The target is a regulatory GntR family protein from Pseudonocardiaceae, possibly a single domain of it.

Target sequence: MYRQVADDIAAMVKSGELEQGSRLPAEYELMEIYAVSRPTIRSAMAELSKAGVVAVVRGRGTYVKRRS

Starting nanobody, numbered sequentially along the chain: DVQLVESGGGLVQPGGSLRLSCAASGFYEGFAITGWFRQAPGKEREFIGAIIWKVGKTYYADSEQGRFTISRDNSKNTLYLQMNSLRPEDTAVYYCAKRWEFSTAEIRSLGYAYWGQGTLVTVSS

Folding the sequences together gives this model.
């Protein structure tokens, strides 16, 4: 379920397990890590982006947004 | 900040078993990959296997024959290598290593960022 994936990643950002500015695994790697479909990963990334947790950088991947 | 300390090495007879431990200290990172390598006398350092810490998914060398098992204990930040049916050719210094960036394509490479000092395993009759 995409919300579970999004919540897990958000929790890692909050706890510091994922550092500010770090790059997330590629979409196909996240599919493998979480054992979910590509649409599920895409929905999770959209949720995280909408919440300001990650940013998609075209040609470079998805990154944890820097905090103020 | 990251320190990796291997332990559990020693002398064991052919056919025996050992469990190696890799104690990690410092900041844990969610998708970090931690791996086991070995280096026999006169040989290059060789990949044994690795684990994606967060989810426990393991990867093993293509030459692996099912004698070695990687596991973890998240509560102790400790990685294990269970070695069974040991042979004299398994004699080597065993290293654990930690990789910052996630990449399954390079999981078997020597491009890990942090390395322990190693623990010696000797398999001898």
């Amino acid at each position: 379920m995409y919300r579970q994936v999004a919540d897990d990643i958000a929790a890692m950002v909050k706890s510091g397990e994922l550092e500010q500015g770090s790059r997330l695994p590629a979409e196909y790697e996240l599919m493998e890590i979480y054992a979910v479909s590509r649409p599920t990963i895409r929905s999770a990334m959209a949720e995280l982006s909408k919440a300001g947790v990650v940013a998609v950088v075209r040609g470079r991947g998805t990154y944890v947004k820097r905090r103020s | 900040d990251v320190q990796l300390v291997e332990s559990g090495g020693g002398l064991v007879q052919p056919g025996g078993s050992l469990r190696l431990s890799c104690a990690a200290s410092g900041f844990y990172e969610g998708f970090a990959i931690t791996g086991w390598f070995r280096q026999a006398p006169g040989k290059e350092r060789e990949f044994i296997g690795a684990i994606i810490w967060k989810v426990g998914k393991t990867y093993y060398a293509d030459s692996e024959q099912g004698r070695f098992t990687i596991s973890r204990d998240n509560s102790k930040n400790t990685l294990y290598l269970q070695m069974n049916s040991l042979r004299p050719e398994d004699t080597a210094v065993y290293y654990c290593a930690k990789r910052w960036e996630f990449s399954t394509a390079e999981i078997r490479s020597l491009g890990y960022a942090y390395w322990g000092q190693g623990t010696l395993v000797t398999v001898s009759s």

All structures and effects on binding here are a prediction model's presumably reasonable guesses, not measurements.

## Variant 1: F102Q+T104H

Problem: What happens when F102Q+T104H puts glutamine and histidine into the binder's CDR3 loop?

Solution: The variant underperforms in silico, so the starting design remains the parent. In that parent, binder Phe102 rests against target Pro25, Glu29 and Ile33, and binder Thr104 has a backbone hydrogen bond to target Glu29. Neither replacement can be placed reliably. Losing the aromatic packing may hurt, but the two mutations are not separated.

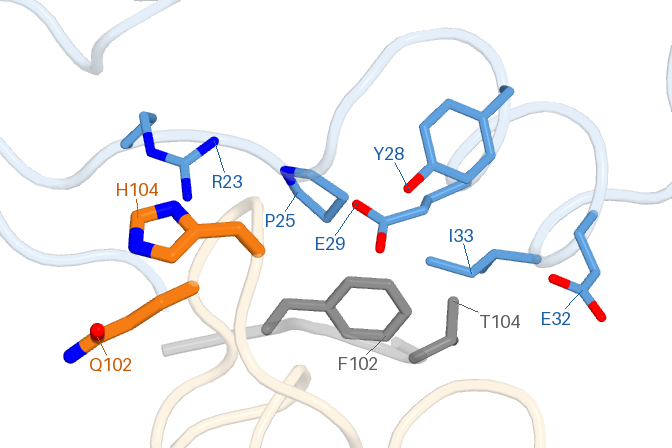
F102Q+T104H laid onto the parent's pose, with old side chains gray, new ones orange, and target residues including Pro25, Glu29 and Ile33 blue. These views use one predicted model apiece and draw its polar contacts as dashes; some don't hold up in repeat predictions, and the text doesn't count them.

## Variant 2: F27Y+S103T

Problem: F27Y+S103T adds a hydroxyl in CDR1 and a methyl in CDR3. Does it matter?

Solution: Predicted affinity is about the same, and the parent stays. Binder Phe27 has no consistent contact, and binder Ser103 only grazes target Glu29. The new residues' positions are uncertain, but there seems to be little here to disturb.

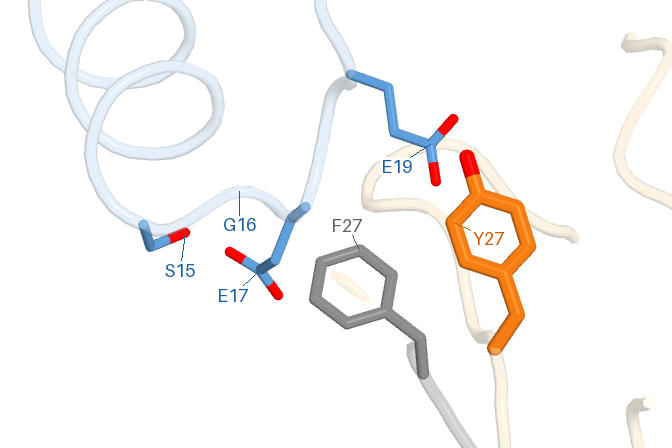
F27Y with target Ser15, Gly16, Glu17 and Glu19.

## Variant 3: F27Y+F31R

Problem: How does the binder fare when F27Y+F31R replaces both CDR1 phenylalanines?

Solution: Predicted affinity decreases, and the pair is dropped. The parent's Phe31 sits in a hydrophobic patch formed by target Met12, Leu18, Pro25, Leu30, Ile33 and Tyr34. A charged arginine would suit this patch poorly, making F31R the likelier cause, although it is not tested alone and neither new residue is modelled with confidence.

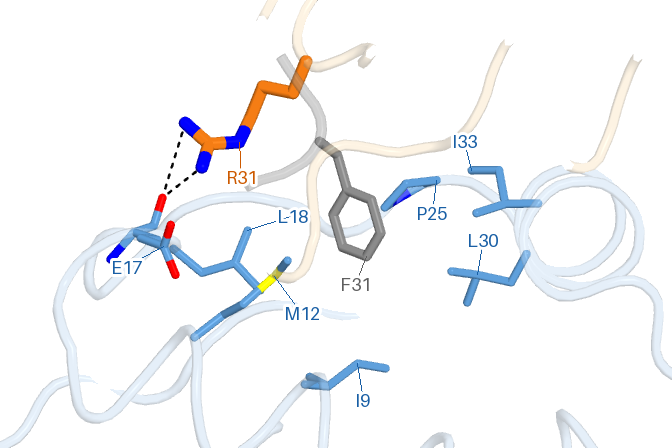
F31R with target residues including Met12, Leu18, Pro25 and Leu30.

## Variant 4: T104L

Problem: What follows when T104L swaps a small polar CDR3 side chain for a larger hydrophobic one?

Solution: Predicted affinity increases greatly, and this variant becomes the parent. Leu104 keeps the backbone hydrogen bond to target Glu29 and adds packing against target Glu29 and Glu32. Glutamate has a nonpolar stem beneath its charge, which leucine probably covers better than threonine.

Elsewhere, binder Ile52 now meets target Ile33, binder Lys54 moves its salt bridge from target Asp8 to Glu17, and binder Lys57 loses its bridge to target Glu32.

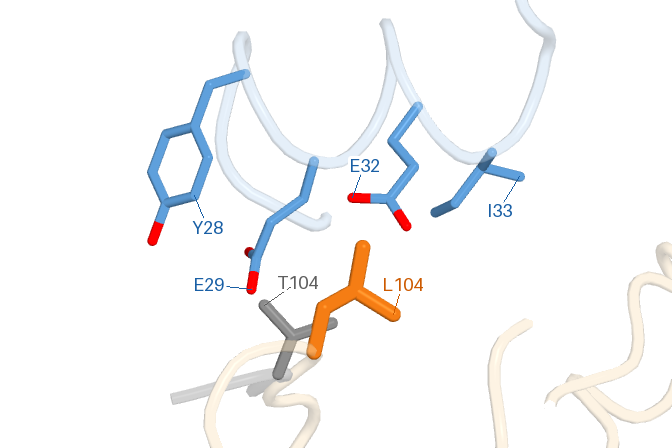
T104L with target Tyr28, Glu29, Glu32 and Ile33.

## Variant 5: E29F+W100D

Problem: E29F+W100D removes an acid from the binder's CDR1 and adds one to CDR3. What is the net effect?

Solution: The pair is predicted to stabilize the complex, and both mutations carry forward. Binder residue 29 only brushes target Glu17 before and after, while residue 100 makes no lasting contact in either form. The contacts do not explain the gain, and neither mutation can be credited alone.

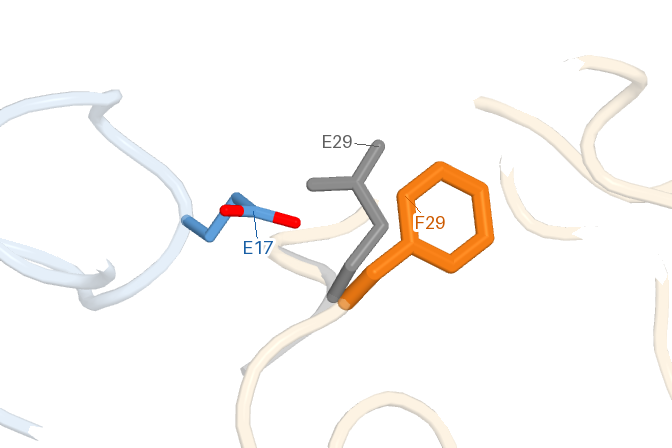
The binder's E29F with target Glu17.

## Variant 6: Y28A

Problem: What does trimming the binder's CDR1 tyrosine with Y28A do?

Solution: The variant underperforms the parent in silico and is set aside. Ala28 still touches target Glu17 and Glu19, as the tyrosine does. With the partners unchanged, the loss may reflect how little surface a methyl group offers.

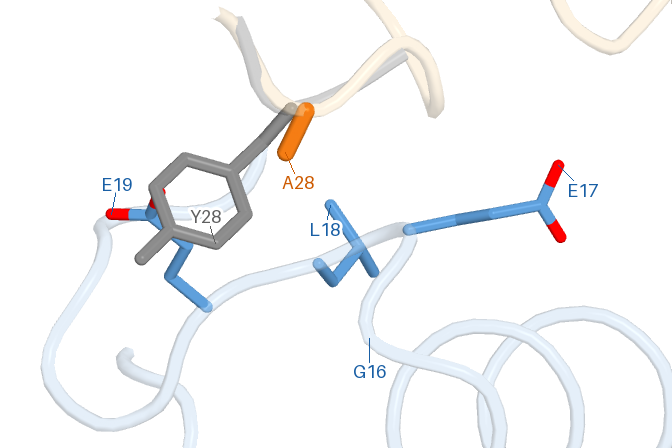
The binder's Y28A with target Gly16, Glu17, Leu18 and Glu19.

## Variant 7: F102L

Problem: F102L keeps this CDR3 position hydrophobic but removes its ring. How does it compare?

Solution: Predicted affinity decreases sharply, so Phe102 stays. Its packing against target Pro25, Glu29 and Ile33 gives way to glancing contacts with target Arg23, Pro25 and Glu29. Hydrophobicity alone appears insufficient without the ring's reach and flat face.

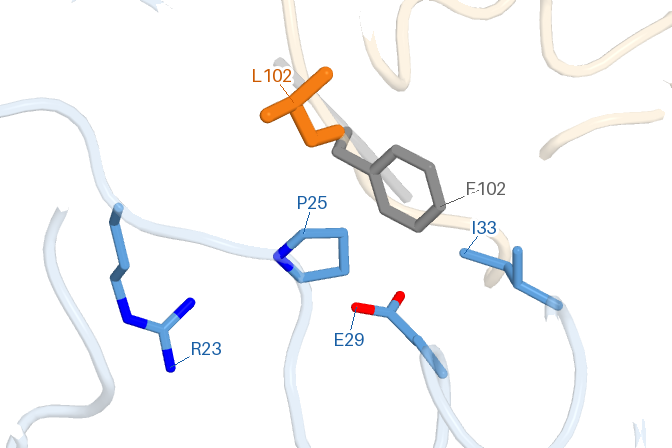
F102L with target Arg23, Pro25, Glu29 and Ile33.

## Variant 8: F31S

Problem: What is the effect of F31S, which puts a small polar residue in CDR1?

Solution: It is predicted to destabilize the complex severely and is not kept. The parent's Phe31 fills the target's hydrophobic patch, here including Ile9, whereas serine has no dependable placement. Serine probably leaves the patch uncovered, which agrees with the suspicion about arginine at this position.

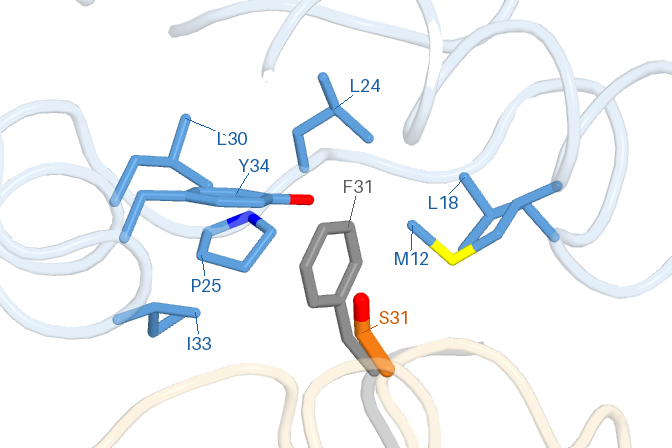
F31S laid onto the parent's pose, with target residues including Met12, Leu18, Leu30 and Tyr34.

## Variant 9: K54H

Problem: K54H exchanges a flexible CDR2 lysine for histidine. Which way does the prediction go?

Solution: The variant outperforms the parent in silico and replaces it. Lys54 lies against target Met12 and Glu17, forming a salt bridge with the latter. His54 keeps the Met12 contact and hydrogen bonds to target Asp8 and Glu17, while binder Phe31 loses touch with target Ile9. A compact polar ring may suit this spot, where acids border a nonpolar side chain.

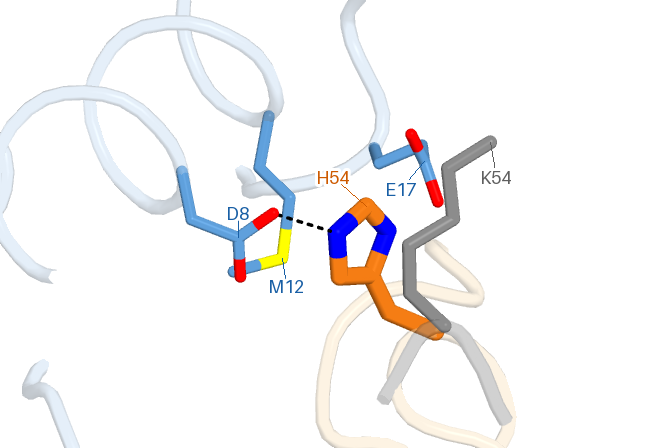
K54H with target Asp8, Met12 and Glu17.

## Variant 10: D100R

Problem: Does reversing a CDR3 charge with D100R make a difference?

Solution: Predicted affinity hardly moves, and Asp100 stays. Neither side chain holds a contact with the target, which probably explains why the sign of the charge matters so little.

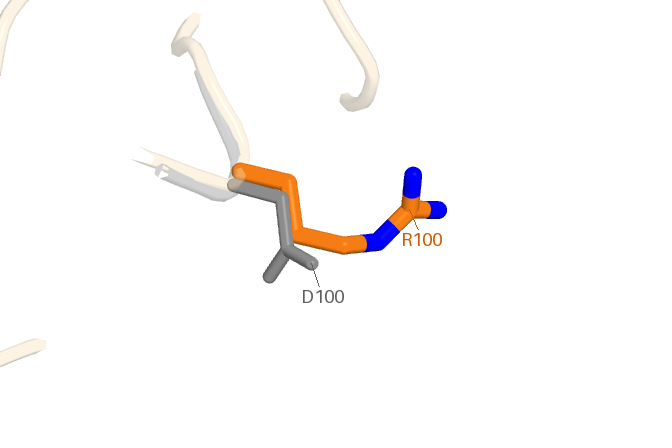
D100R, with no target residue near enough to draw.

## Variant 11: K57M

Problem: K57M removes a CDR2 charge while keeping a long side chain. What results?

Solution: The variant matches the parent in silico and is not adopted. Both lysine and methionine lean on target Glu32. The lysine's salt bridge is already gone after T104L, so its hydrocarbon stem may be all that methionine needs to mimic.

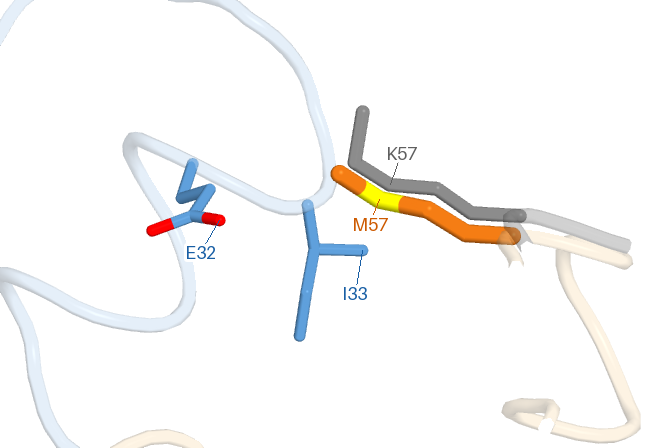
K57M with target Glu32 and Ile33.

## Variant 12: F102R

Problem: How does a long, positively charged side chain do in CDR3 with F102R?

Solution: It underperforms by a wide margin in silico, leaving the parent unchanged. Arg102 merely skims target Ser22, Arg23 and Glu29, and the packing against target Pro25 and Ile33 disappears. Any attraction to the glutamate apparently cannot make up for the ring.

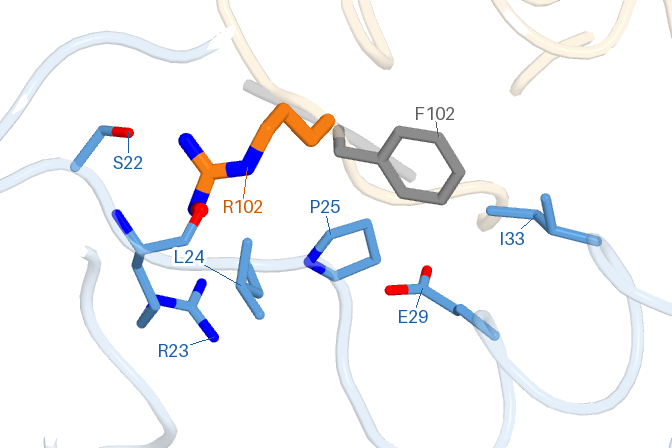
F102R with target residues including Ser22, Arg23, Pro25 and Glu29.

## Variant 13: G30D+L104R

Problem: What happens when G30D+L104R adds an acid to CDR1 and a base to CDR3?

Solution: Predicted affinity decreases steeply, and both are discarded. In the parent, Gly30 hydrogen bonds backbone to backbone with target Glu17, and Leu104 covers target Glu29 and Glu32. Neither replacement has a trustworthy position. Aspartate might crowd or repel target Glu17, and arginine might lose leucine's fit, but their separate effects are unknown.

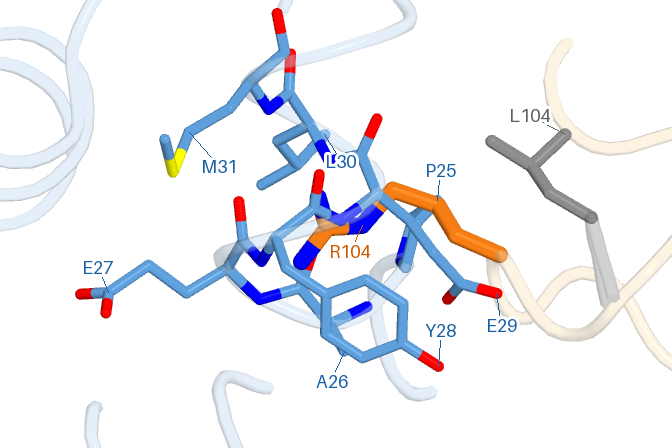
L104R laid onto the parent's pose, with target residues including Glu27, Tyr28 and Glu29.

## Variant 14: F102M

Problem: F102M gives CDR3 a flexible, nonpolar side chain. How does it fare?

Solution: The mutation is predicted to destabilize the complex greatly, so Phe102 remains. Met102 lies against target Leu18 and Pro25, giving up the packing on target Glu29 and Ile33. A new hydrogen bond from binder Ser103 to target Glu29 does not compensate. Leucine, arginine and methionine all lose target Ile33, suggesting that the ring's span matters.

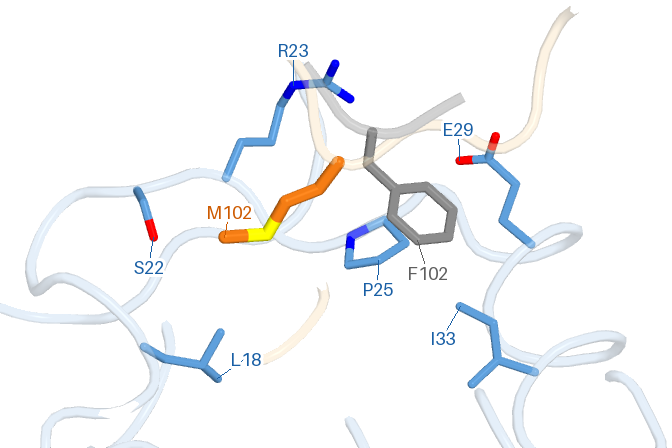
F102M with target residues including Leu18, Pro25, Glu29 and Ile33.

## Variant 15: Y28P

Problem: What does Y28P do by placing a rigid proline in the binder's CDR1?

Solution: Predicted affinity holds roughly level, and the parent is retained. Pro28 preserves the contacts with target Glu17 and Glu19, although binder His54 loses its hydrogen bond to target Glu17. An aromatic ring thus seems unnecessary here. Proline may supply surface or backbone restraint that alanine lacks.

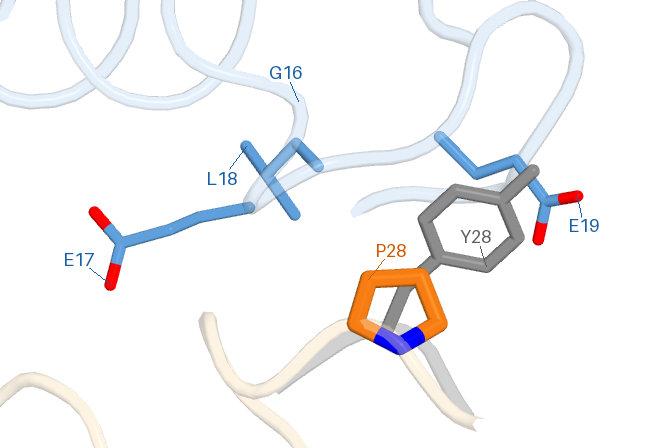
The binder's Y28P with target Gly16, Glu17, Leu18 and Glu19.

## Variant 16: Y59R+L104H

Problem: Y59R+L104H brings arginine into CDR2 and histidine into CDR3. What is the outcome?

Solution: The variant underperforms heavily in silico and is dropped. Binder residue 59 trades a hydrogen bond with target Glu32 for a salt bridge. His104 keeps the backbone bond and packs against target Tyr28 and Glu29, but no longer Glu32. Binder Tyr28 also loses target Glu17, and binder Ile52 loses target Ile33. Lost packing may outweigh the new charge pair, though either mutation could be responsible.

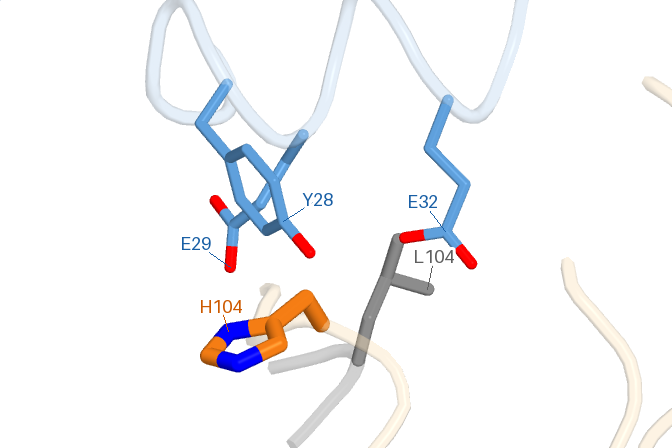
L104H with target Tyr28, Glu29 and Glu32.

## Variant 17: T34L

Problem: What comes of T34L, a threonine-to-leucine swap in the binder's CDR1?

Solution: Predicted affinity increases, and the mutation is kept. Neither residue has a persistent contact with the target, so the interface offers no direct explanation. Leucine might support the binding loops from within the nanobody.

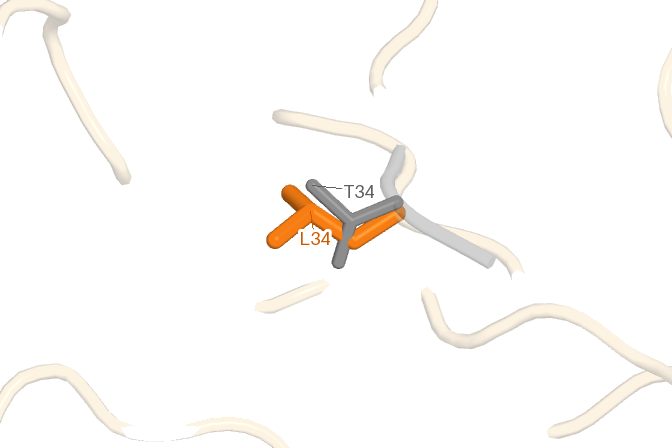
T34L, with no target residue near enough to draw.

## The final design and what the predictions favor

The best design carries E29F+T34L+K54H+W100D+T104L. It far outperforms the start in silico, and its interface is modelled with confidence.

Final sequence: DVQLVESGGGLVQPGGSLRLSCAASGFYFGFAILGWFRQAPGKEREFIGAIIWHVGKTYYADSEQGRFTISRDNSKNTLYLQMNSLRPEDTAVYYCAKRDEFSLAEIRSLGYAYWGQGTLVTVSS

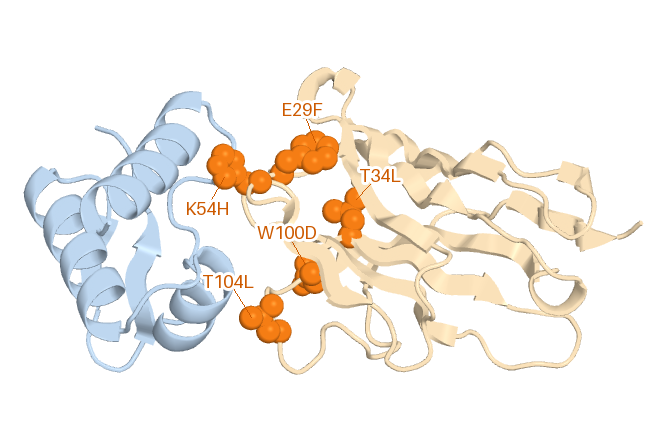
The whole final complex, with the target pale blue, the binder pale orange, and side chains that differ from the start as orange spheres.

The predictions favor a binder built around Phe31 and Phe102. Phe31 covers the target's hydrophobic patch between Met12, Leu18 and the helix bearing Leu30, Ile33 and Tyr34, while Phe102 spans target Pro25, Glu29 and Ile33. Binder Leu104 adds nonpolar packing against target Glu29 and Glu32, and binder Ile52 and Val55 close around target Ile33.

Around this core, histidine is favored over lysine at binder position 54, beside target Asp8 and Glu17, and tyrosine or proline over alanine at position 28. Binder Gly30 and Tyr59 hydrogen bond to target Glu17 and Glu32 respectively, though neither is tested alone. Binder Leu34 and the Phe29 and Asp100 pair help for unclear reasons, while positions 57 and 100 tolerate a change of charge.

The predictions argue against a small or polar residue at binder position 31, and against replacing the ring at 102 even with leucine or methionine. They also give no support to trading well-packed side chains for positive charges simply because the target surface is acidic.